# Editing an antibody against a RecO domain protein

The target is a protein from Nitrospinaceae containing the N-terminal domain of RecO, a mediator of DNA replication and recombination. The binding site spans strands and loops, mixing charged and hydrophobic side chains.

Target sequence: MALYKTRAIVLKSINLSESDRLVTFLTENSGKIKCVAKGARKVKNQFWGSLEPMSQVNLIYFGKENQNLYRLNQADIIDSSQLSAKILKKFIKEYIFWS

Starting antibody Fv: VH: QVQLTESGPGLVAPSQSLSITCTVSGFSLSMKYVHWVRQPPGKGLEWLVVIEGVGERAYNSALKSRLSISKDNSKSQVFLKMNSLQTDDTAMYYCARSFVMDYWGQGTTLTVSS VL: DIELTQSPATLSVTPGDSVSLSCRASQSVDNKLHWYQQKSHESPRLLIKYATMLQSGIPSRFSGSGSGTDFTLSINSVETEDFGMYFCQQSNSNDFTFGGGTKLEIK

The two are predicted to dock like this:
Amino acid sequence: MALYKTRAIVLKSINLSESDRLVTFLTENSGKIKCVAKGARKVKNQFWGSLEPMSQVNLIYFGKENQNLYRLNQADIIDSSQLSAKILKKFIKEYIFWS
Amino acid sequence: QVQLTESGPGLVAPSQSLSITCTVSGFSLSMKYVHWVRQPPGKGLEWLVVIEGVGERAYNSALKSRLSISKDNSKSQVFLKMNSLQTDDTAMYYCARSFVMDYWGQGTTLTVSS
Amino acid sequence: DIELTQSPATLSVTPGDSVSLSCRASQSVDNKLHWYQQKSHESPRLLIKYATMLQSGIPSRFSGSGSGTDFTLSINSVETEDFGMYFCQQSNSNDFTFGGGTKLEIK
Repeated sequence: MALYKTRAIVLKSINLSESDRLVTFLTENSGKIKCVAKGARKVKNQFWGSLEPMSQVNLIYFGKENQNLYRLNQADIIDSSQLSAKILKKFIKEYIFWS
Repeated sequence: QVQLTESGPGLVAPSQSLSITCTVSGFSLSMKYVHWVRQPPGKGLEWLVVIEGVGERAYNSALKSRLSISKDNSKSQVFLKMNSLQTDDTAMYYCARSFVMDYWGQGTTLTVSS
Repeated sequence: DIELTQSPATLSVTPGDSVSLSCRASQSVDNKLHWYQQKSHESPRLLIKYATMLQSGIPSRFSGSGSGTDFTLSINSVETEDFGMYFCQQSNSNDFTFGGGTKLEIK
């Protein structure tokens, strides 16, 4: 088990259980990943507002390398100027697909 | 293009209920927060309620007993209901998109008059 | 609940002046403080999100600073289209509270 840090864009957030969410991120370093956000359905949780799709975040997650589903540790809003042009281009492609 | 449009009854008698609708386009209600905010004539902004993409809600604690919010994702509509209206509920009512309110409707006026 | 106090209530300036508008929170809101402009007979418009982040389409003469309880919106060289009301708003609690507003008016 290791902690990973990356910048990311939220692609999708759905309910996983009574209190948790399943969140898909487009990361700068590791492509798309899925995380369980524990307690993220509760009003005023540590991820409050930062998991809305299109949010740009500093992401901390943990698990085993190449794990199918990670646990989200932290997601903090960042300015779009802090993202690389590469991830912004990938996000535009994903956003057009969703539209 | 993102748009939000409020529609409501305009004039309502005291003690009745308000029902107003926010119709949205250019985004999916399943993915974005929608807030209701009101503004009494000549006064500041008062946040009322929010519904998030997957359906969780938060309410202004002082008004919670009188407020309800719901939505129909397939119709792209968000519904506000407020009970037991009084004259001091007279205001412009806005809907706004996202956790940080980045797009606003033009508003709809509610007058509560006897 | 979190109260936001904006000062001054009214600020009278000449176009070209640089100004600062204050917002103080009754308890820490971290960086979850946002600024809106509302011109006469218009809907509010987001200017700054998360204390310092300029919204797309907003002129660079607008900037925000602060964290915790003390926040500032700055306008460098006020233009005639900048006159109107300015509101701060916090999203660190369930109530999404607005401040009372500052009116920016021509001197």

The antibody begins with VH facing target N15, R21, R41 and E52, VL reaching I77 to D79, and both chains meeting W48. Binder residues carry a VH or VL label, and numbering runs sequentially along each chain. All structures and binding effects here are computed, not measured.

## Round 1: VL N94P

Does VL N94P impair binding?

Prediction: No, binding is left intact. In CDR-L3, the asparagine rests against target V43, while proline lies against W48. VH Y33 also meets target G49, and VH A58 meets W48. These shifts bring no clear gain, so the starting design remains the current lead.

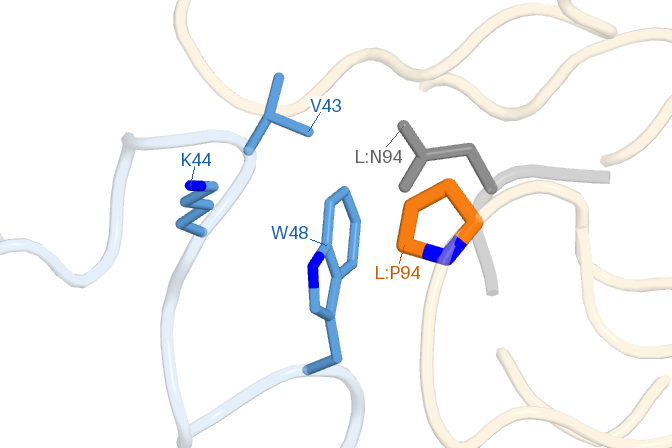
VL N94P near target V43, K44 and W48, with the old side chain gray, the new one orange and the target blue. Only one of the repeated predictions is pictured each time, with dashes for its possible hydrogen bonds; the description keeps to bonds found in a majority of the models.

## Round 2: VH V54L and E56D

Is the VH V54L, E56D variant a poorer binder than the current lead?

Prediction: No, it is a better binder. In CDR-H2, valine touches target N15, while the longer leucine also covers S13, I14 and R21. Aspartate keeps glutamate's salt bridge to target R41 and adds one to R21. Either edit could explain the gain, and both are carried forward.

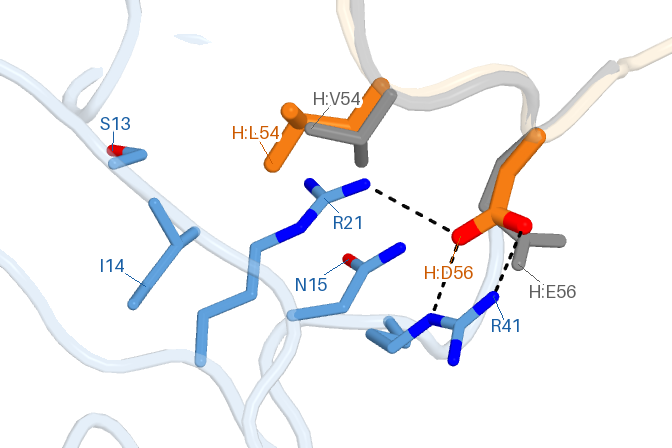
VH V54L and E56D with target S13, I14, N15, R21 and R41.

## Round 3: VL S93N

Does VL S93N compromise binding?

Prediction: No, binding is intact. The CDR-L3 serine only grazes target K44 and W48. With asparagine, the backbone here hydrogen bonds to W48, but without evident benefit. The current lead stays.

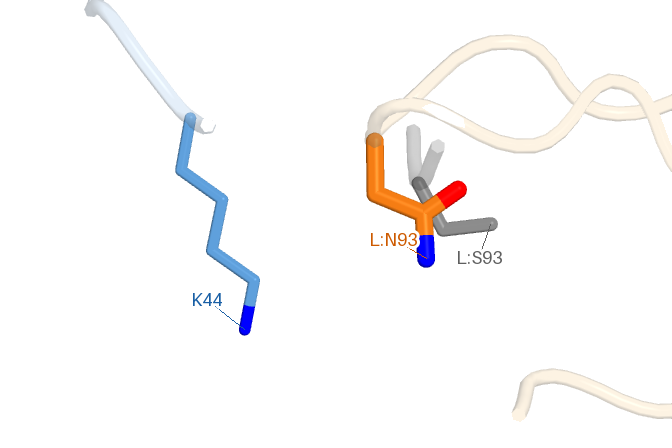
VL S93N beside target K44.

## Round 4: VH L54Y and VL F96W

Would you expect VH L54Y with VL F96W to loosen the antibody's hold?

Prediction: Yes, it loosens. Tyrosine keeps target S13 and I14 but loses N15 and R21. In CDR-L3, tryptophan sits against target W48 as phenylalanine did, while the backbone hydrogen bond from VL S91 to W48 disappears. Either larger side chain may fit poorly, and neither is kept.

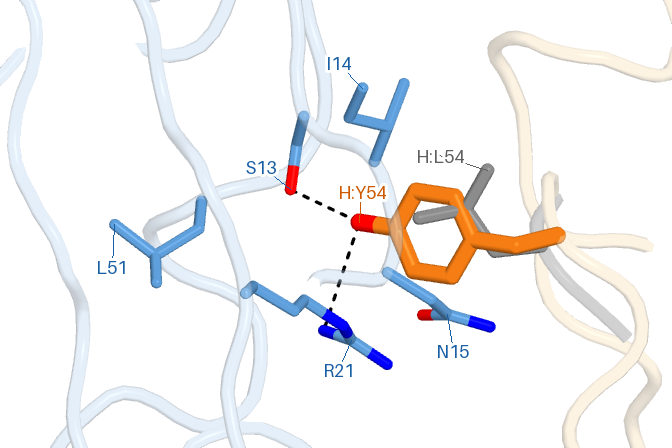
VH L54Y with target S13, I14, N15, R21 and L51.

## Round 5: VH D56T

Is binding preserved in the VH D56T variant?

Prediction: Yes, essentially preserved. Threonine gives up the salt bridges to target R21 and R41, but hydrogen bonds to R21 and the R41 backbone and touches W48. Elsewhere, VH Y33 gains a hydrogen bond and VL S91 loses one. Neutral polar contacts seem able to replace the charge here. The current lead keeps aspartate.

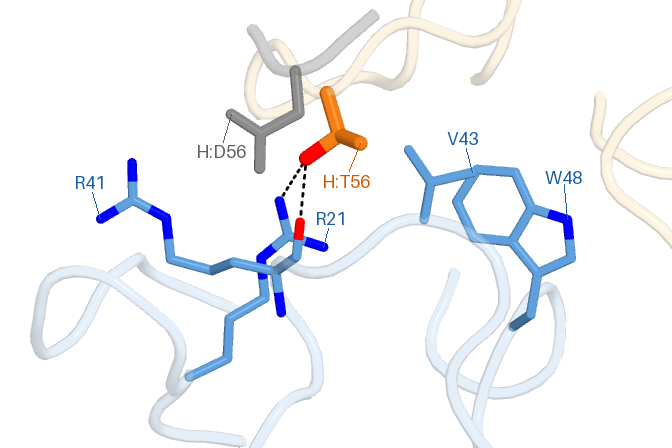
VH D56T with target R21, R41, V43 and W48.

## Round 6: VH L54A

Does VH L54A impair binding?

Prediction: No, binding is left intact. Leucine's packing across target S13, I14, N15 and R21 gives way to a backbone hydrogen bond to N15, and VH K32 now touches target M54. Those gains may compensate, or leucine's packing may matter little. The current lead is unchanged.

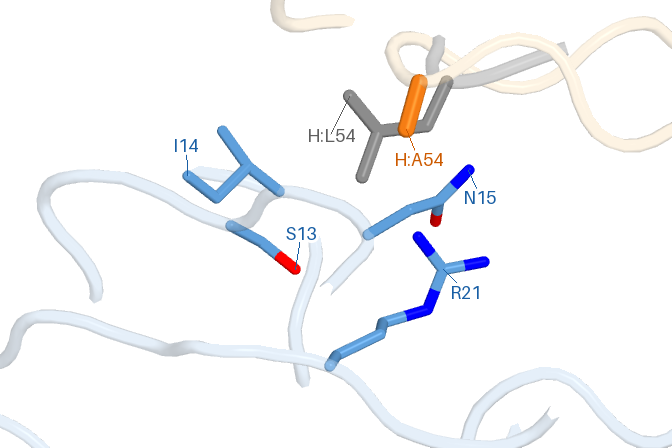
VH L54A with target S13, I14, N15 and R21.

## Round 7: VH F99H and VL S91Y

Is the VH F99H, VL S91Y variant a poorer binder than the current lead?

Prediction: Yes, a far poorer binder. In the current lead, VH F99 in CDR-H3 lies against target W48 and G49, its backbone hydrogen bonding to E52, while the VL S91 backbone in CDR-L3 bonds to W48. The variant cannot be placed reliably, so its contacts are unknown. A more polar ring or a bulky tyrosine might disturb the fit around W48. Both edits are dropped.

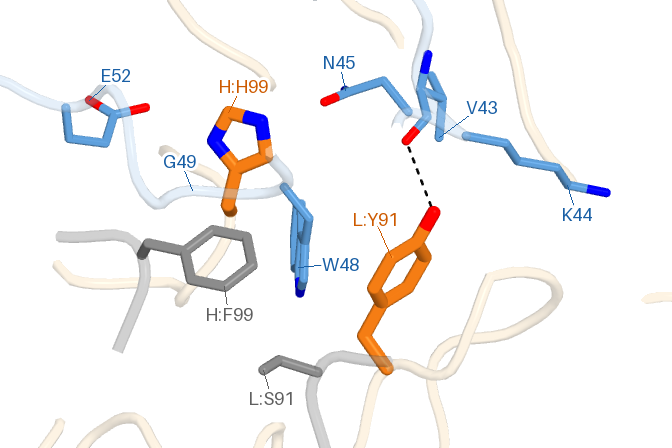
VH F99H and VL S91Y with target V43, K44, N45, W48, G49 and E52.

## Round 8: VH K32R and E52D

Do VH K32R and E52D compromise binding?

Prediction: No, they strengthen it. In CDR-H1, lysine leans on target E52 and hydrogen bonds to the P53 backbone, whereas arginine only brushes that stretch. In CDR-H2, aspartate retains glutamate's salt bridge to target R21. Both charges are conserved, and the contacts do not explain the gain. The pair joins the current lead.

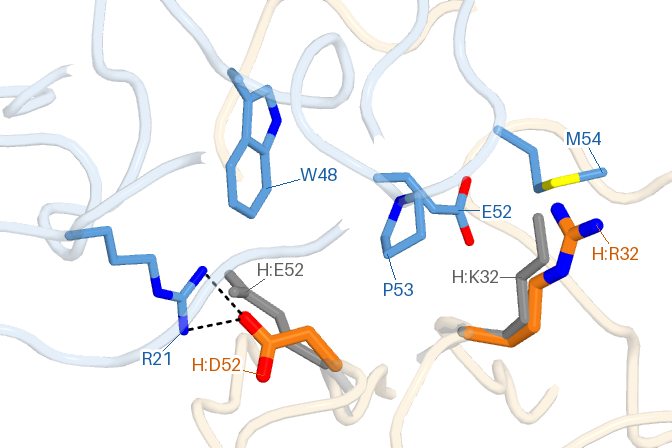
VH K32R and E52D with target R21, W48, E52, P53 and M54.

## Round 9: VH D52R and D56S

Would you expect VH D52R with D56S to loosen the hold?

Prediction: Yes, it loosens greatly. Both aspartates pair with target R21, and VH D56 also with R41. No trustworthy binding geometry emerges for the variant. Removing both acids and placing an arginine near the target's arginines plausibly turns attraction into repulsion. Neither edit is kept.

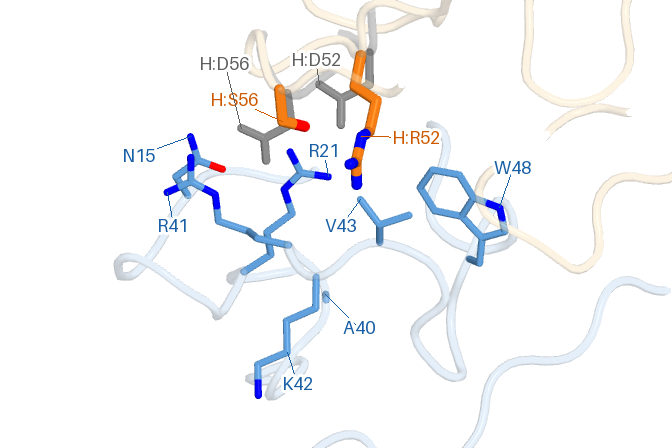
VH D52R and D56S, laid onto the earlier design's pose, with target N15, R21, R41, V43 and W48.

## Round 10: VL M53H

Is binding preserved in the VL M53H variant?

Prediction: No, it is reduced. The CDR-L2 methionine lies along target I77, I78 and D79, and histidine loses I77. A flexible, nonpolar side chain probably suits these isoleucines better than a polar ring. Methionine stays.

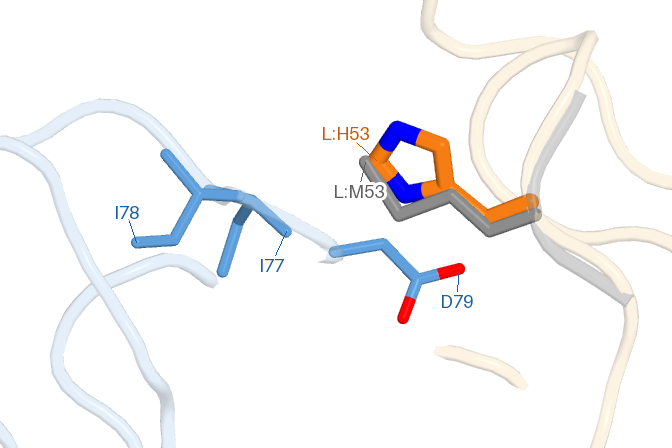
VL M53H with target I77, I78 and D79.

## Round 11: VL N94P

Does VL N94P impair binding when made in the current lead?

Prediction: No, it improves binding. Proline keeps asparagine's contact with target V43 and adds W48, while VH Y33 settles against target G49 and hydrogen bonds to its backbone. In round 1, the same edit lost V43 and was neutral, so its value appears to depend on the VH edits adopted since. It is carried forward.

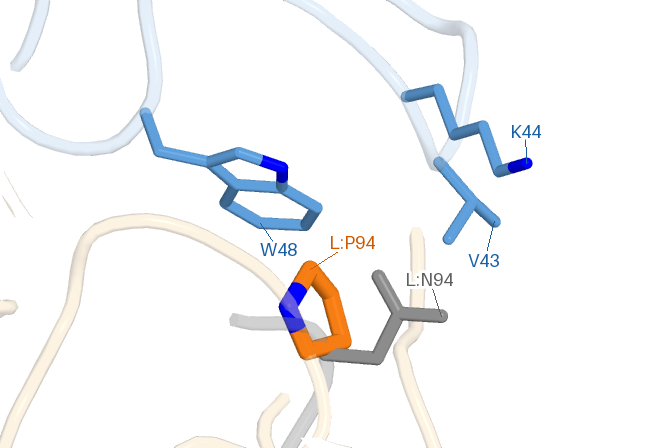
VL N94P with target V43, K44 and W48.

## Round 12: VH F99N and VL S91T

Is the VH F99N, VL S91T variant a poorer binder than the current lead?

Prediction: Yes, a poorer binder. Asparagine keeps target G49 but loses phenylalanine's packing on W48 and the backbone hydrogen bond to E52. Threonine, like serine in the current lead, hardly reaches W48. New contacts from VH V50, VH S98 and VL P94 do not make up the difference. The missing ring is the likelier cause, though it is not tested alone. Both edits are discarded.

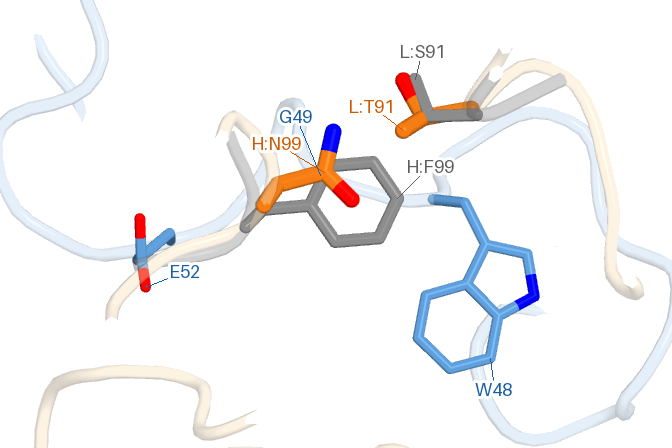
VH F99N and VL S91T with target W48, G49 and E52.

## Round 13: VH L54F

Does VH L54F compromise binding?

Prediction: Yes, binding is compromised. Phenylalanine touches target S13, I14, N15 and R21, just as leucine does, so the contacts offer no explanation. Since alanine is tolerated and the tyrosine variant also suffers, a bulky ring may sit awkwardly here. Leucine stays.

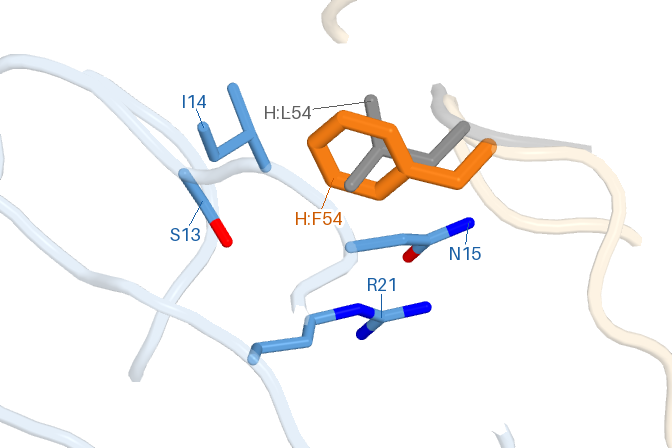
VH L54F with target S13, I14, N15 and R21.

## Round 14: VH L54P and S98L

Would you expect VH L54P with S98L to loosen the hold?

Prediction: Yes, it loosens. Proline retains only target R21 from leucine's patch. In CDR-H3, the new leucine presses against target E52, which serine merely skims, and the VH Y33 backbone loses its hydrogen bond to E52. Proline may constrain CDR-H2, or leucine may crowd the acid. The current lead stands.

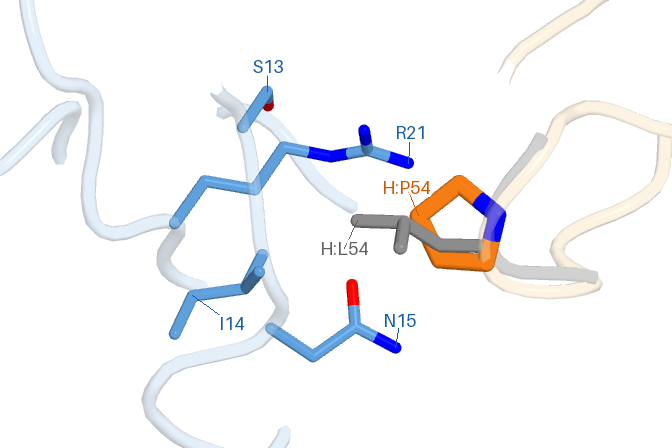
VH L54P with target S13, I14, N15 and R21.

## Round 15: VL M53T and P94N

Is binding preserved in the VL M53T, P94N variant?

Prediction: No, it is sharply reduced. The shorter threonine loses target I77 and I78 and scarcely reaches D79. Asparagine keeps target V43 but loses W48, while VH Y33 loses G49 and VH A58 loses W48. Rounds 10 and 11 suggest that both edits contribute. Neither is adopted.

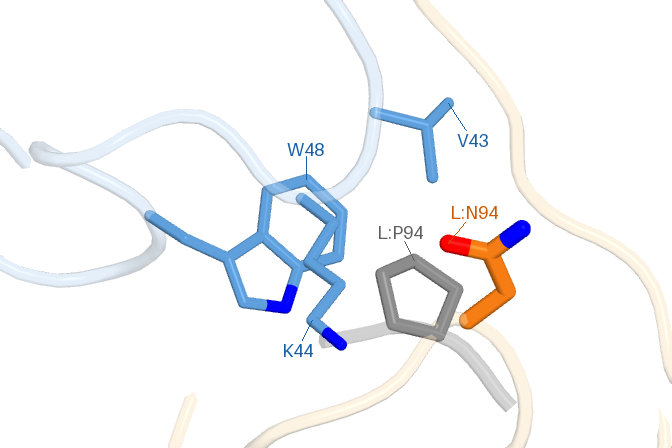
VL P94N with target V43, K44 and W48.

## Round 16: VH Y33Q

Does VH Y33Q impair binding?

Prediction: Yes, binding is impaired. In CDR-H1, glutamine keeps tyrosine's contacts with target W48 and E52, but loses both the packing and the hydrogen bond at G49. The VH F99 backbone also lets go of E52. Despite new contacts elsewhere, tyrosine's ring and hydroxyl seem to suit this loop better, and it stays.

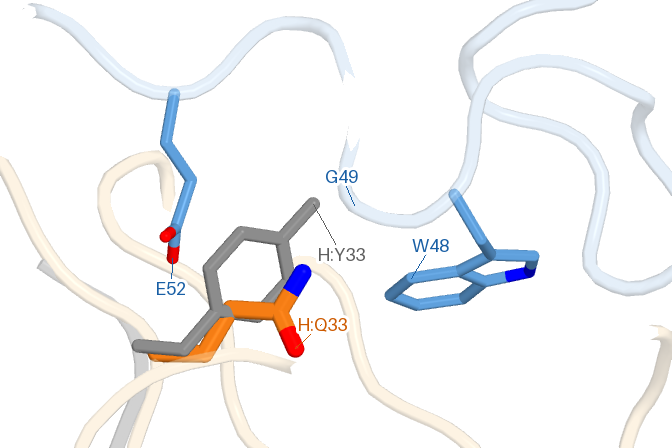
VH Y33Q with target W48, G49 and E52.

## What this target wants

The best design comes from round 11 and carries VH K32R, E52D, V54L and E56D with VL N94P. It is predicted to bind far better than the start, and its interface is modelled with confidence.

Final sequence: VH: QVQLTESGPGLVAPSQSLSITCTVSGFSLSMRYVHWVRQPPGKGLEWLVVIDGLGDRAYNSALKSRLSISKDNSKSQVFLKMNSLQTDDTAMYYCARSFVMDYWGQGTTLTVSS VL: DIELTQSPATLSVTPGDSVSLSCRASQSVDNKLHWYQQKSHESPRLLIKYATMLQSGIPSRFSGSGSGTDFTLSINSVETEDFGMYFCQQSNSPDFTFGGGTKLEIK

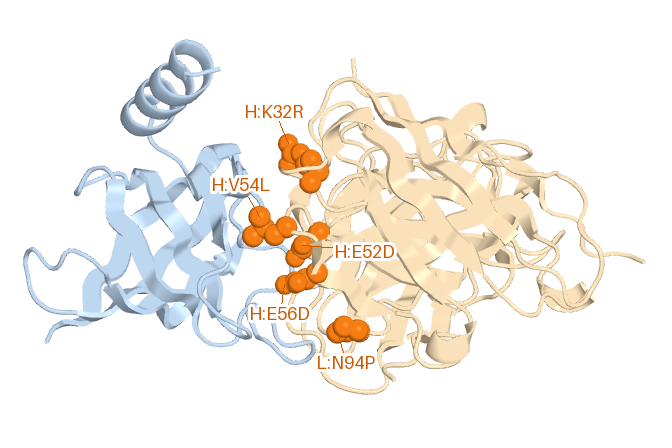
The final complex, with the target pale blue, the binder pale orange and side chains that differ from the start as orange spheres.

The predictions favor aromatic and nonpolar packing around target W48 and G49, supplied by VH Y33, VH F99, VL F96 and VL P94. The backbones of VH Y33 and F99 hydrogen bond to target E52, which also forms a salt bridge with VH R32 in the final model.

Facing target R21 and R41, they favor aspartates at VH 52 and 56, though threonine can serve at 56. Leucine or alanine suits VH 54, and a long, nonpolar methionine at VL 53 suits target I77 and I78.

They argue against aromatic rings at VH 54, polar replacements at VH 33 or VL 53 and, on evidence from paired edits only, polar residues at VH 99 or a positive charge facing target R21.